# Fitting a minibinder to a carboxymuconolactone decarboxylase-like protein

The chemical problem at this site is to cover a largely nonpolar helical surface while accommodating the charged and polar groups around it. Glycine and alanine leave parts of the target's backbone within reach, with leucine and valine alongside and lysine and glutamate toward the edges. The target is a bacterial carboxymuconolactone decarboxylase-like domain-containing protein, and the binder is a helical miniprotein of 93 residues.

Target sequence: MKKLSPRELELVSLGAALGSNCVPCIEYHVPAARRAGLTDEEIAEAIRQADKVRQVPANKVLATAEALLRPSEGCGCGSAGASSDSRASSTSTDNAAGCCG

Starting binder: MDEIIERFANGSFDDQERAIEEAAELVSDDPDSVEGLIAFGVLFGQAVSSLAPGPSAQEANRAFLSALRDSDEDVDVDDVRREMRSRIRALRS

Predicted starting complex, target first:
Amino acid sequence: MKKLSPRELELVSLGAALGSNCVPCIEYHVPAARRAGLTDEEIAEAIRQADKVRQVPANKVLATAEALLRPSEGCGCGSAGASSDSRASSTSTDNAAGCCG
Amino acid sequence: MDEIIERFANGSFDDQERAIEEAAELVSDDPDSVEGLIAFGVLFGQAVSSLAPGPSAQEANRAFLSALRDSDEDVDVDDVRREMRSRIRALRS
């Protein structure tokens, strides 16, 4: 099994620091990554990639929320009980319906 | 790796541990993958953050990194995976 070089260990460490929102970890490991042979450009790119990865769950939560809110334009005055008067059925002209806006 | 990250994002704690194990296998197959190594670390950091309040998650992350740094032996992906599992399980107990 291949051993991880100091550079490779610092890449894991930068990822973990970003993933855990650990400012002291970043303060330690950016200089440590330099000592392991990463250039500042490489470190900045690694941080950018880690930031992108850590945002995936947050972005998915937001996208899911948006999808759940999109099926109806939010003319959510359906307090008319079960029959709801079927006013939503006037959605045959979705956005162009403009009746609500 | 993208598939693993997506599964992690949908997951229960069990799915998160599986995603980390899958990431470890991918990194073992290609330990020179910069993108893979970074994602592997991020998954661990996020797993501890989902299990504990921010200060406790940061402490677990620091303990993980310190354990890897203090090793006098060469560290491989399996050593990293084992330490990650240890930290996660400590938070779950």

All structures and outcomes here are computed predictions, untested by experiment. Each step edits the running best, initially the starting binder, and is compared with it. Edited positions belong to the binder, and the partners they contact belong to the target.

## Step 1: V42->T

With V42->T, predicted binding is unchanged, and the edit is not kept. In binder helix 3, valine rests against target G15, A50, V53 and R54. Threonine, similar in shape, preserves that packing and adds a hydrogen bond to the G15 backbone. The bond may only repay the cost of taking a hydroxyl out of water.

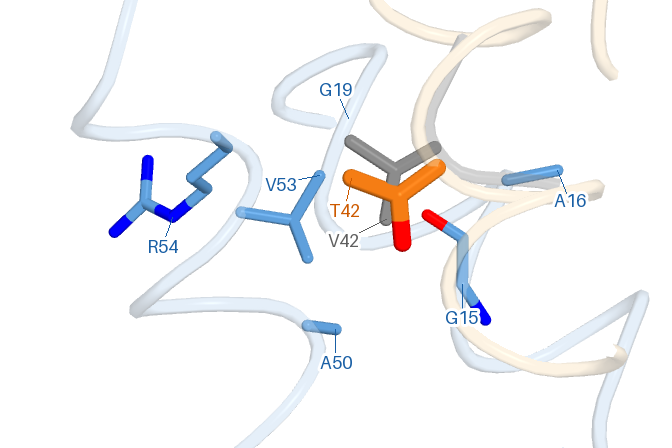
V42->T near target G15, A50, V53 and R54, with the old side chain gray, the new one orange and target residues blue. Throughout, dashed lines are the polar contacts of just the one model drawn; the description keeps to bonds found in a majority of the models.

## Step 2: D32->E/R69->I

D32->E/R69->I scores about level with the running best and is set aside. Loop residue 32 loses its salt bridge to target K2 and stays near the like-charged E8. In helix 4, isoleucine gives up arginine's hydrogen bond and packing with target Y28. New contacts elsewhere, with target L4 and V12, may compensate.

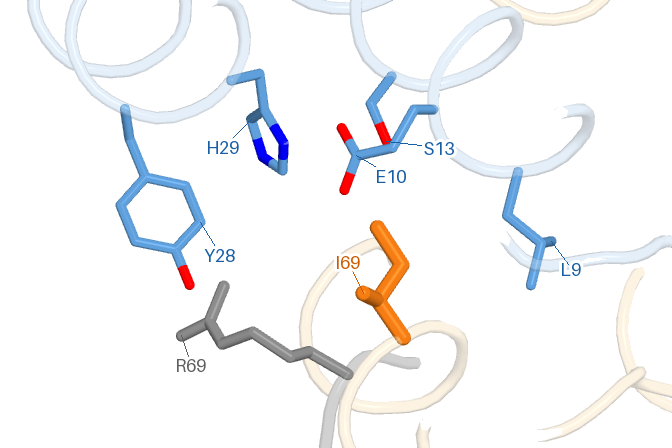
R69->I with target L9, E10, S13, Y28 and H29.

## Step 3: L37->F/L65->S

L37->F/L65->S makes no real difference to predicted binding, so the starting binder stays. In helix 3, phenylalanine retains target E8 and V12 but exchanges L11 for L4. In helix 4, serine replaces leucine's packing on target S13 and H29 with a hydrogen bond to H29.

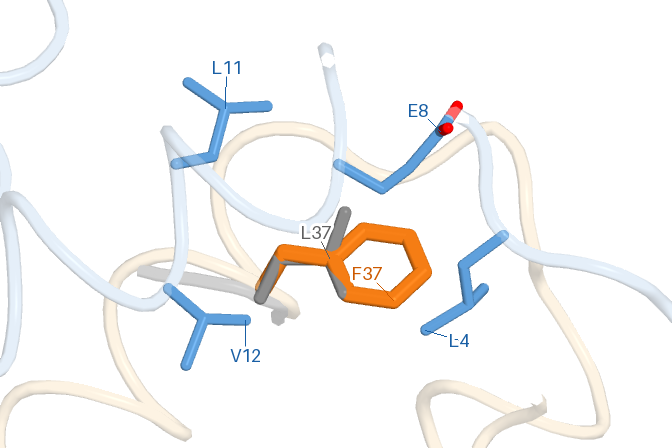
L37->F with target L4, E8, L11 and V12.

## Step 4: Q46->M/L65->T

Q46->M/L65->T is superior by the score and becomes the running best. In helix 3, methionine keeps the backbone hydrogen bond to target G19 and the packing on G19, R54 and P57, losing only glutamine's bond to the R54 backbone. A flexible nonpolar chain plausibly suits this patch. Threonine 65 still covers target S13 and H29, and binder F64 gains contact with V12. Neither edit can be credited alone.

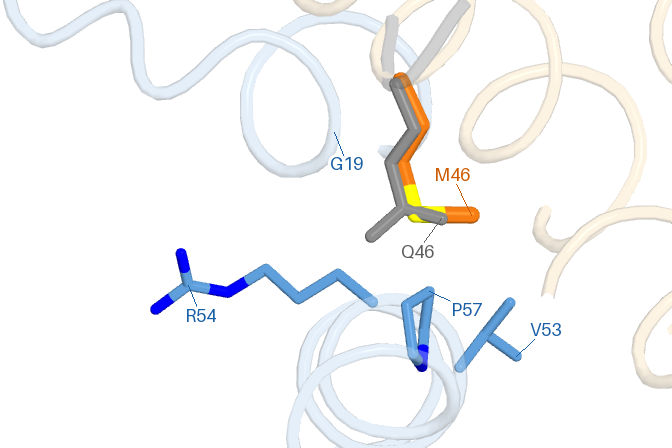
Q46->M with target G19, V53, R54 and P57.

## Step 5: G41->L

Predicted binding is sharply reduced by G41->L, which is discarded. Glycine brings helix 3 close enough for a backbone hydrogen bond with target A16. Leucine packs on V12 and A16, but that bond disappears, and binder L37 and I38 lose target L11. The side chain appears to wedge the helices apart.

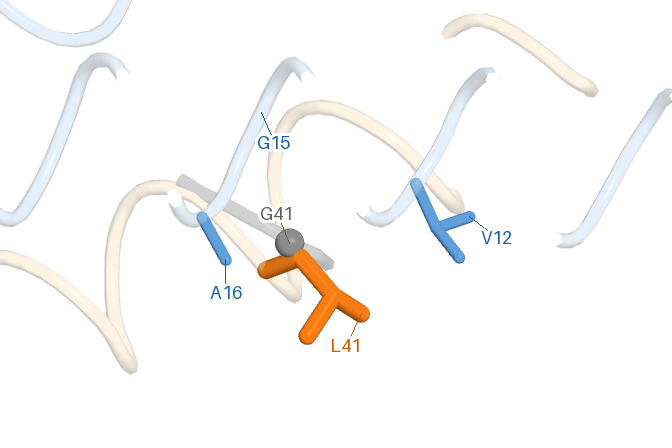
G41->L with target V12, G15 and A16.

## Step 6: L37->M/N61->W/T65->S/V75->W

The set L37->M/N61->W/T65->S/V75->W is inferior by the score and is dropped. Methionine 37 exchanges target E8 and L11 for L4. In helix 4, tryptophan reaches S13 but forfeits asparagine's hydrogen bond to S20, while serine 65 trades packing for a bond to H29. Loop tryptophan 75 loses target L9. Any of these changes could contribute.

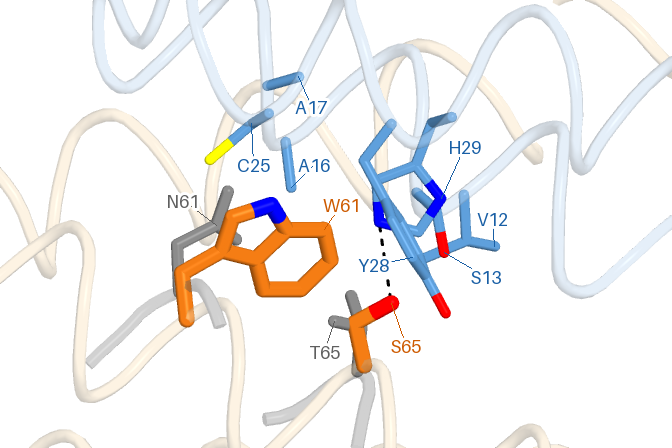
N61->W/T65->S with target S13, A16, C25 and H29.

## Step 7: A9->Q/M84->R

A9->Q/M84->R is far inferior by the score and is not adopted. The complex cannot be placed with confidence, so the new contacts are unknown. Previously, alanine in helix 1 sat against target P57 and K60, and methionine in helix 5 grazed V12. Crowding at the first position or a disruptive charge at the second is possible, but speculative.

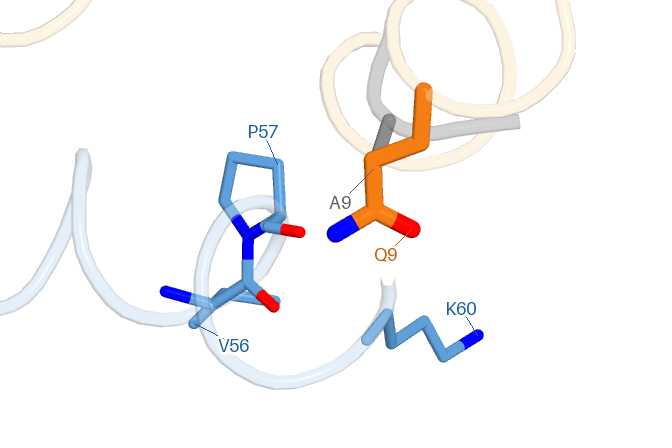
A9->Q with target V56, P57 and K60.

## Step 8: D32->H/I38->S

Predicted binding holds steady with D32->H/I38->S, and the running best stands. Histidine replaces a likely repulsion from target E8 with a hydrogen bond. In helix 3, serine loses isoleucine's packing on target L11 and A50 but bonds to the backbone of A46 and A50. Polar gains may offset the smaller nonpolar surface.

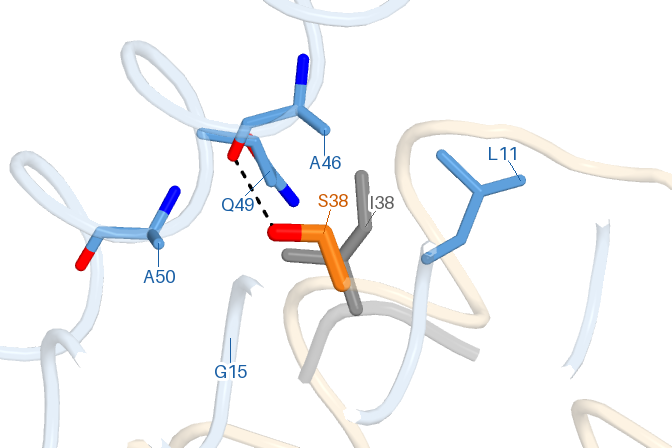
I38->S with target L11, A46, Q49 and A50.

## Step 9: E6->W/M46->L/Q58->R/V77->D

E6->W/M46->L/Q58->R/V77->D greatly reduces predicted binding and is rejected. Tryptophan in helix 1 removes the salt bridge to target K60. Leucine 46 loses R54 and the backbone bond to G19. Arginine in helix 4 leaves target C22, and aspartate in helix 5 leaves L4. With losses so widespread, no single cause emerges.

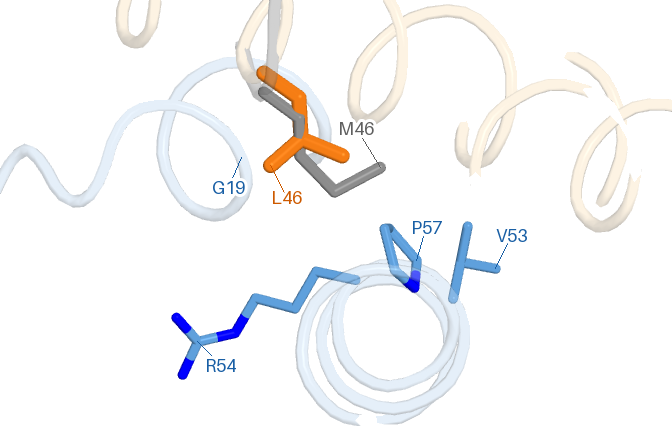
M46->L with target G19, V53, R54 and P57.

## Step 10: V75->L

V75->L improves predicted binding and is carried forward. This loop residue keeps its backbone hydrogen bond with target L4 but no longer packs on L9, while neighboring binder D74 gains a backbone bond to target K3. Leucine may settle the loop more favorably, though its own contacts do not explain the gain.

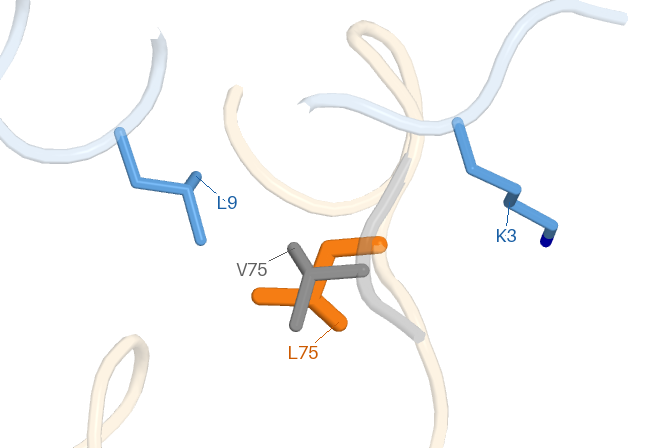
V75->L with target K3 and L9.

## Step 11: I38->T/V42->T/N61->V/D74->P

I38->T/V42->T/N61->V/D74->P is superior by the score, and all four edits enter the running best. Threonine 38 releases target L11 but retains A46, Q49 and A50. Threonine 42 again bonds to the G15 backbone. Valine 61 keeps A16 and C25 while leaving S20. Proline 74 packs on K3 without the earlier backbone bond and may stiffen the loop.

Because V42->T alone was neutral, the gain probably involves the other edits or their combination.

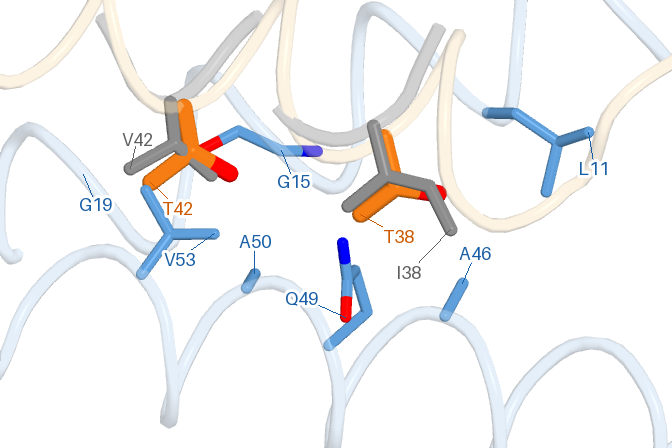
V42->T/I38->T with target G15, A46, Q49, A50 and V53.

## Step 12: F8->N/F40->Y/T42->K/V80->I

Predicted binding is much reduced with F8->N/F40->Y/T42->K/V80->I, and none of these edits is retained. Asparagine 8 loses target P57, and helix 1 also loses V56 and its K60 salt bridge. Lysine 42 bonds to the backbone of G15 and A50 but leaves V53, and its length and charge may fit poorly beside target R54. Tyrosine 40 skims V12 as phenylalanine did, while isoleucine 80 now packs on it.

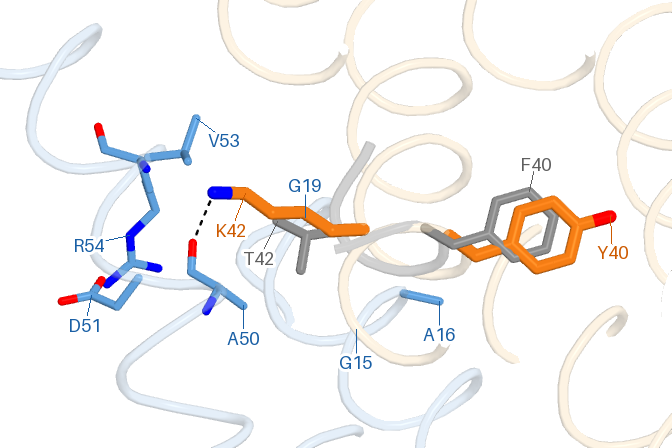
T42->K/F40->Y with target G15, A50, V53 and R54.

## Step 13: L75->D

On its own, L75->D is inferior by the score, so leucine stays. The backbone bond with target L4 survives, but binder D76 loses its salt bridge to target K3. A second adjacent carboxylate may unsettle the loop. Evidently the backbone bond alone does not determine this position's value.

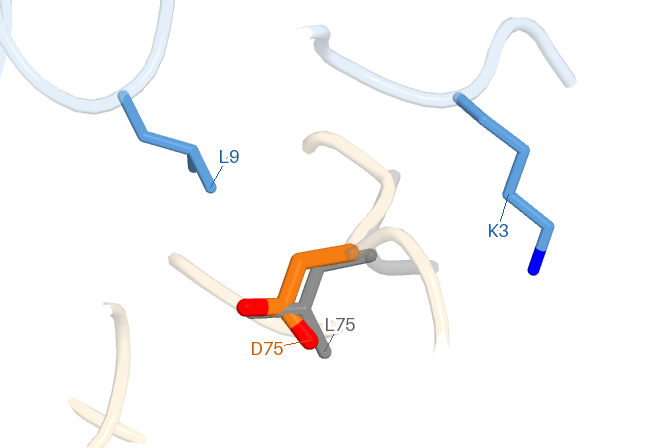
L75->D with target K3 and L9.

## Step 14: N10->L/T38->V/L68->R/L75->S

N10->L/T38->V/L68->R/L75->S reduces predicted binding and is left behind. Leucine 10 cannot supply asparagine's hydrogen bond to target K60, and helix 1 loses packing on V56 and P57. Valine 38 recovers target L11. Arginine 68, like the leucine it replaces, makes only glancing contact, and serine 75 keeps the L4 backbone bond. The helix 1 losses or a more polar position 75 could account for the decline.

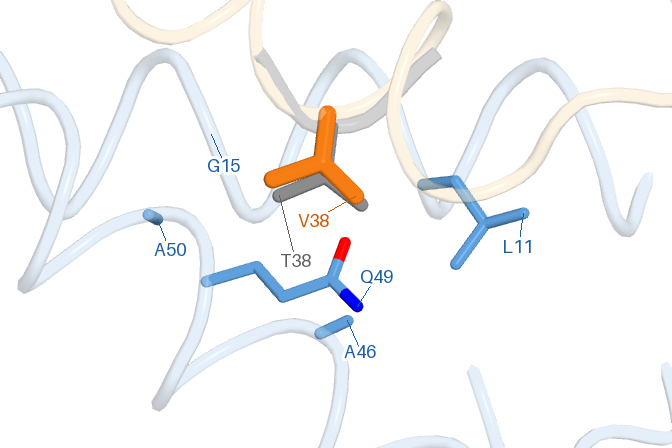
T38->V with target L11, A46, Q49 and A50.

## Step 15: G41->H

G41->H is markedly inferior by the score, and glycine remains. Histidine contacts target V12 and G15, but the A16 backbone bond is lost, as is the packing of binder L37 on target L11. Two chemically different side chains now give the same result, suggesting that the obstacle is bulk.

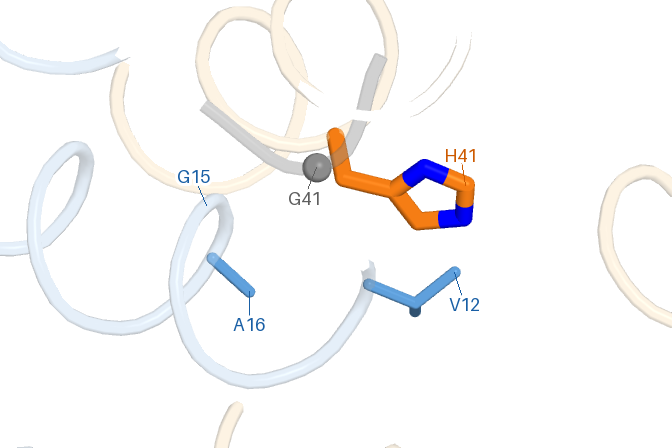
G41->H with target V12, G15 and A16.

## Step 16: A39->S/V61->F/L68->T/D76->E

Under A39->S/V61->F/L68->T/D76->E, predicted binding is heavily reduced, and the set is discarded. Serine 39 gains a hydrogen bond to target Q49, and phenylalanine 61 extends beyond A16 and C25 to S13, A17 and H29. Threonine 68 remains marginal to the interface, while glutamate 76 loses the K3 salt bridge. As with tryptophan earlier, a ring at 61 may crowd the site, although neither was tested alone.

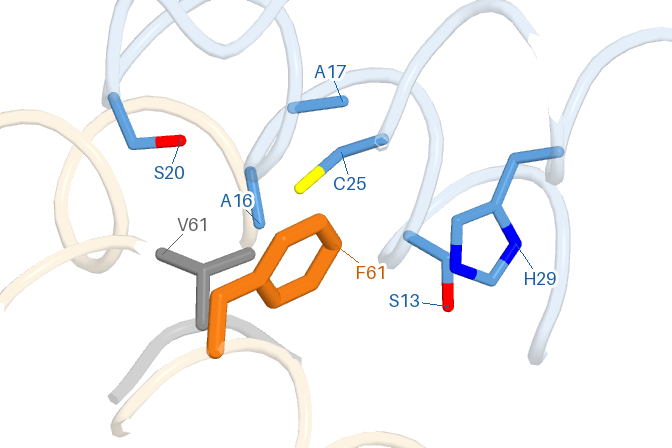
V61->F with target S13, A16, A17, C25 and H29.

## Step 17: D15->E

D15->E leaves predicted binding essentially unchanged and is not kept. Neither acid makes lasting contact with the target from this position in helix 2. Lengthening the side chain while preserving its charge would be expected to matter little.

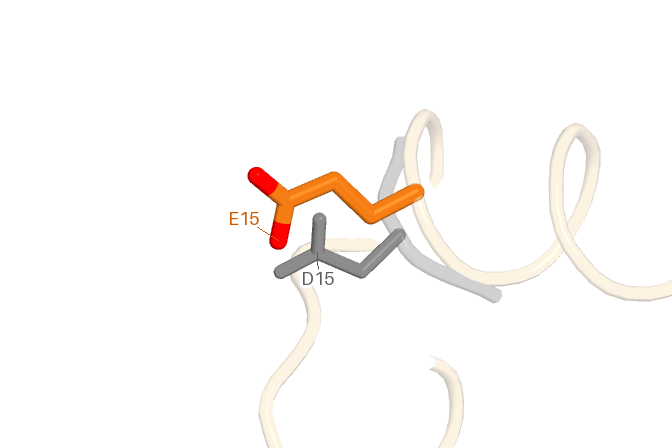
D15->E, with no target residue close enough to be drawn.

## Step 18: N10->D/S33->D

The pair N10->D/S33->D is inferior by the score and is dropped. Aspartate 10 turns a hydrogen bond with target K60 into a salt bridge, and loop residue 33 has no stable partner before or after. Binder F8 loses target P57, and binder V34 loses A46. Those packing losses may outweigh an ion pair weakened by surrounding water.

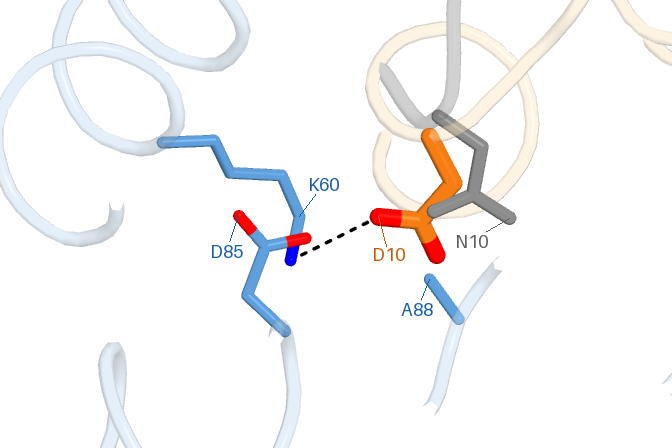
N10->D with target K60, D85 and A88, the old binder being laid onto the new pose.

## Step 19: E6->L/L43->S/R62->S/T65->V

E6->L/L43->S/R62->S/T65->V strongly reduces predicted binding, so the running best is retained. Leucine 6 removes the salt bridge to target K60. Valine 65 preserves packing on S13 and H29 but lacks the hydroxyl through which threonine by now bonds to H29. The serines at 43 and 62 give up faint contacts with target V53 and P24, respectively. The lost polar bonds are plausible causes, though their effects cannot be separated.

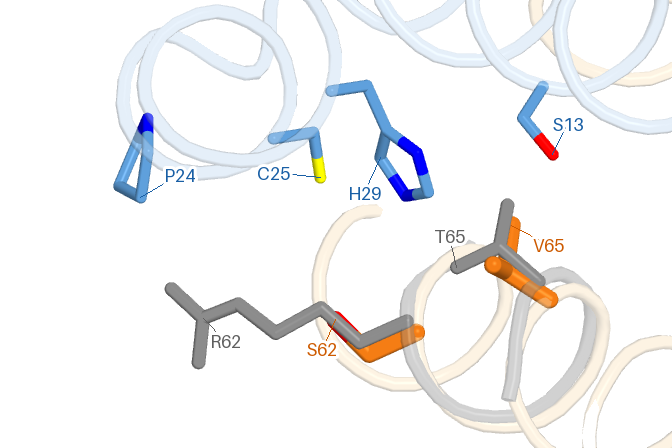
T65->V/R62->S with target S13, P24, C25 and H29.

## The resulting design

The overall best is the design from step 11, carrying I38->T/V42->T/Q46->M/N61->V/L65->T/D74->P/V75->L. It is far superior to the starting binder by the score, and its interface is modelled with confidence.

Final binder: MDEIIERFANGSFDDQERAIEEAAELVSDDPDSVEGLTAFGTLFGMAVSSLAPGPSAQEAVRAFTSALRDSDEPLDVDDVRREMRSRIRALRS

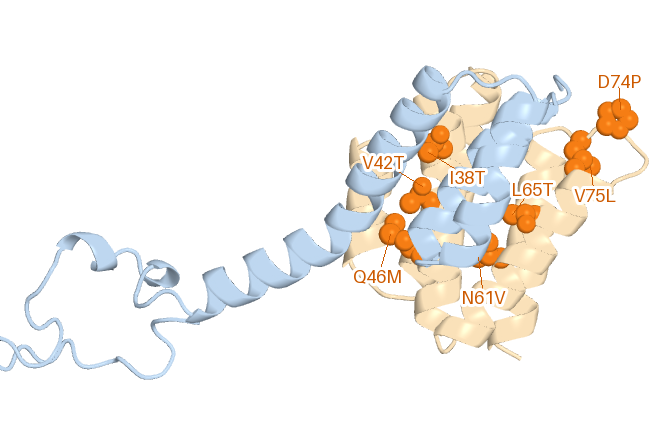
The final complex, with the target pale blue, the binder pale orange and side chains that differ from the start shown as orange spheres.

## What this target asks of a binder

The predictions favor a close approach by binder helix 3, with glycine at 41 allowing a backbone bond to target A16. Around it, they favor compact residues at 38 and 42, both threonine in the final design, and methionine at 46 across target G19, V53, R54 and P57. In helix 4, the preferred design has valine at 61 against target A16 and C25, and threonine at 65 beside H29. Most of these preferences come from combined edits and remain tentative.

At one edge, the predictions favor keeping binder F8 and A9 against target P57, with E6 and N10 as polar partners for K60. At the other, they favor leucine at 75, the only edit to improve predicted binding by itself, in a loop that pairs with the target L4 backbone and presents D76 to K3.

The clearest things to avoid are bulk at 41 and aspartate at 75. Aromatic rings at 61, lysine at 42 and loss of the acid at 6 also accompany poorer predictions, though only alongside other edits. Across this surface, an added contact does not reliably improve predicted binding, and preserving the close fit appears to matter more.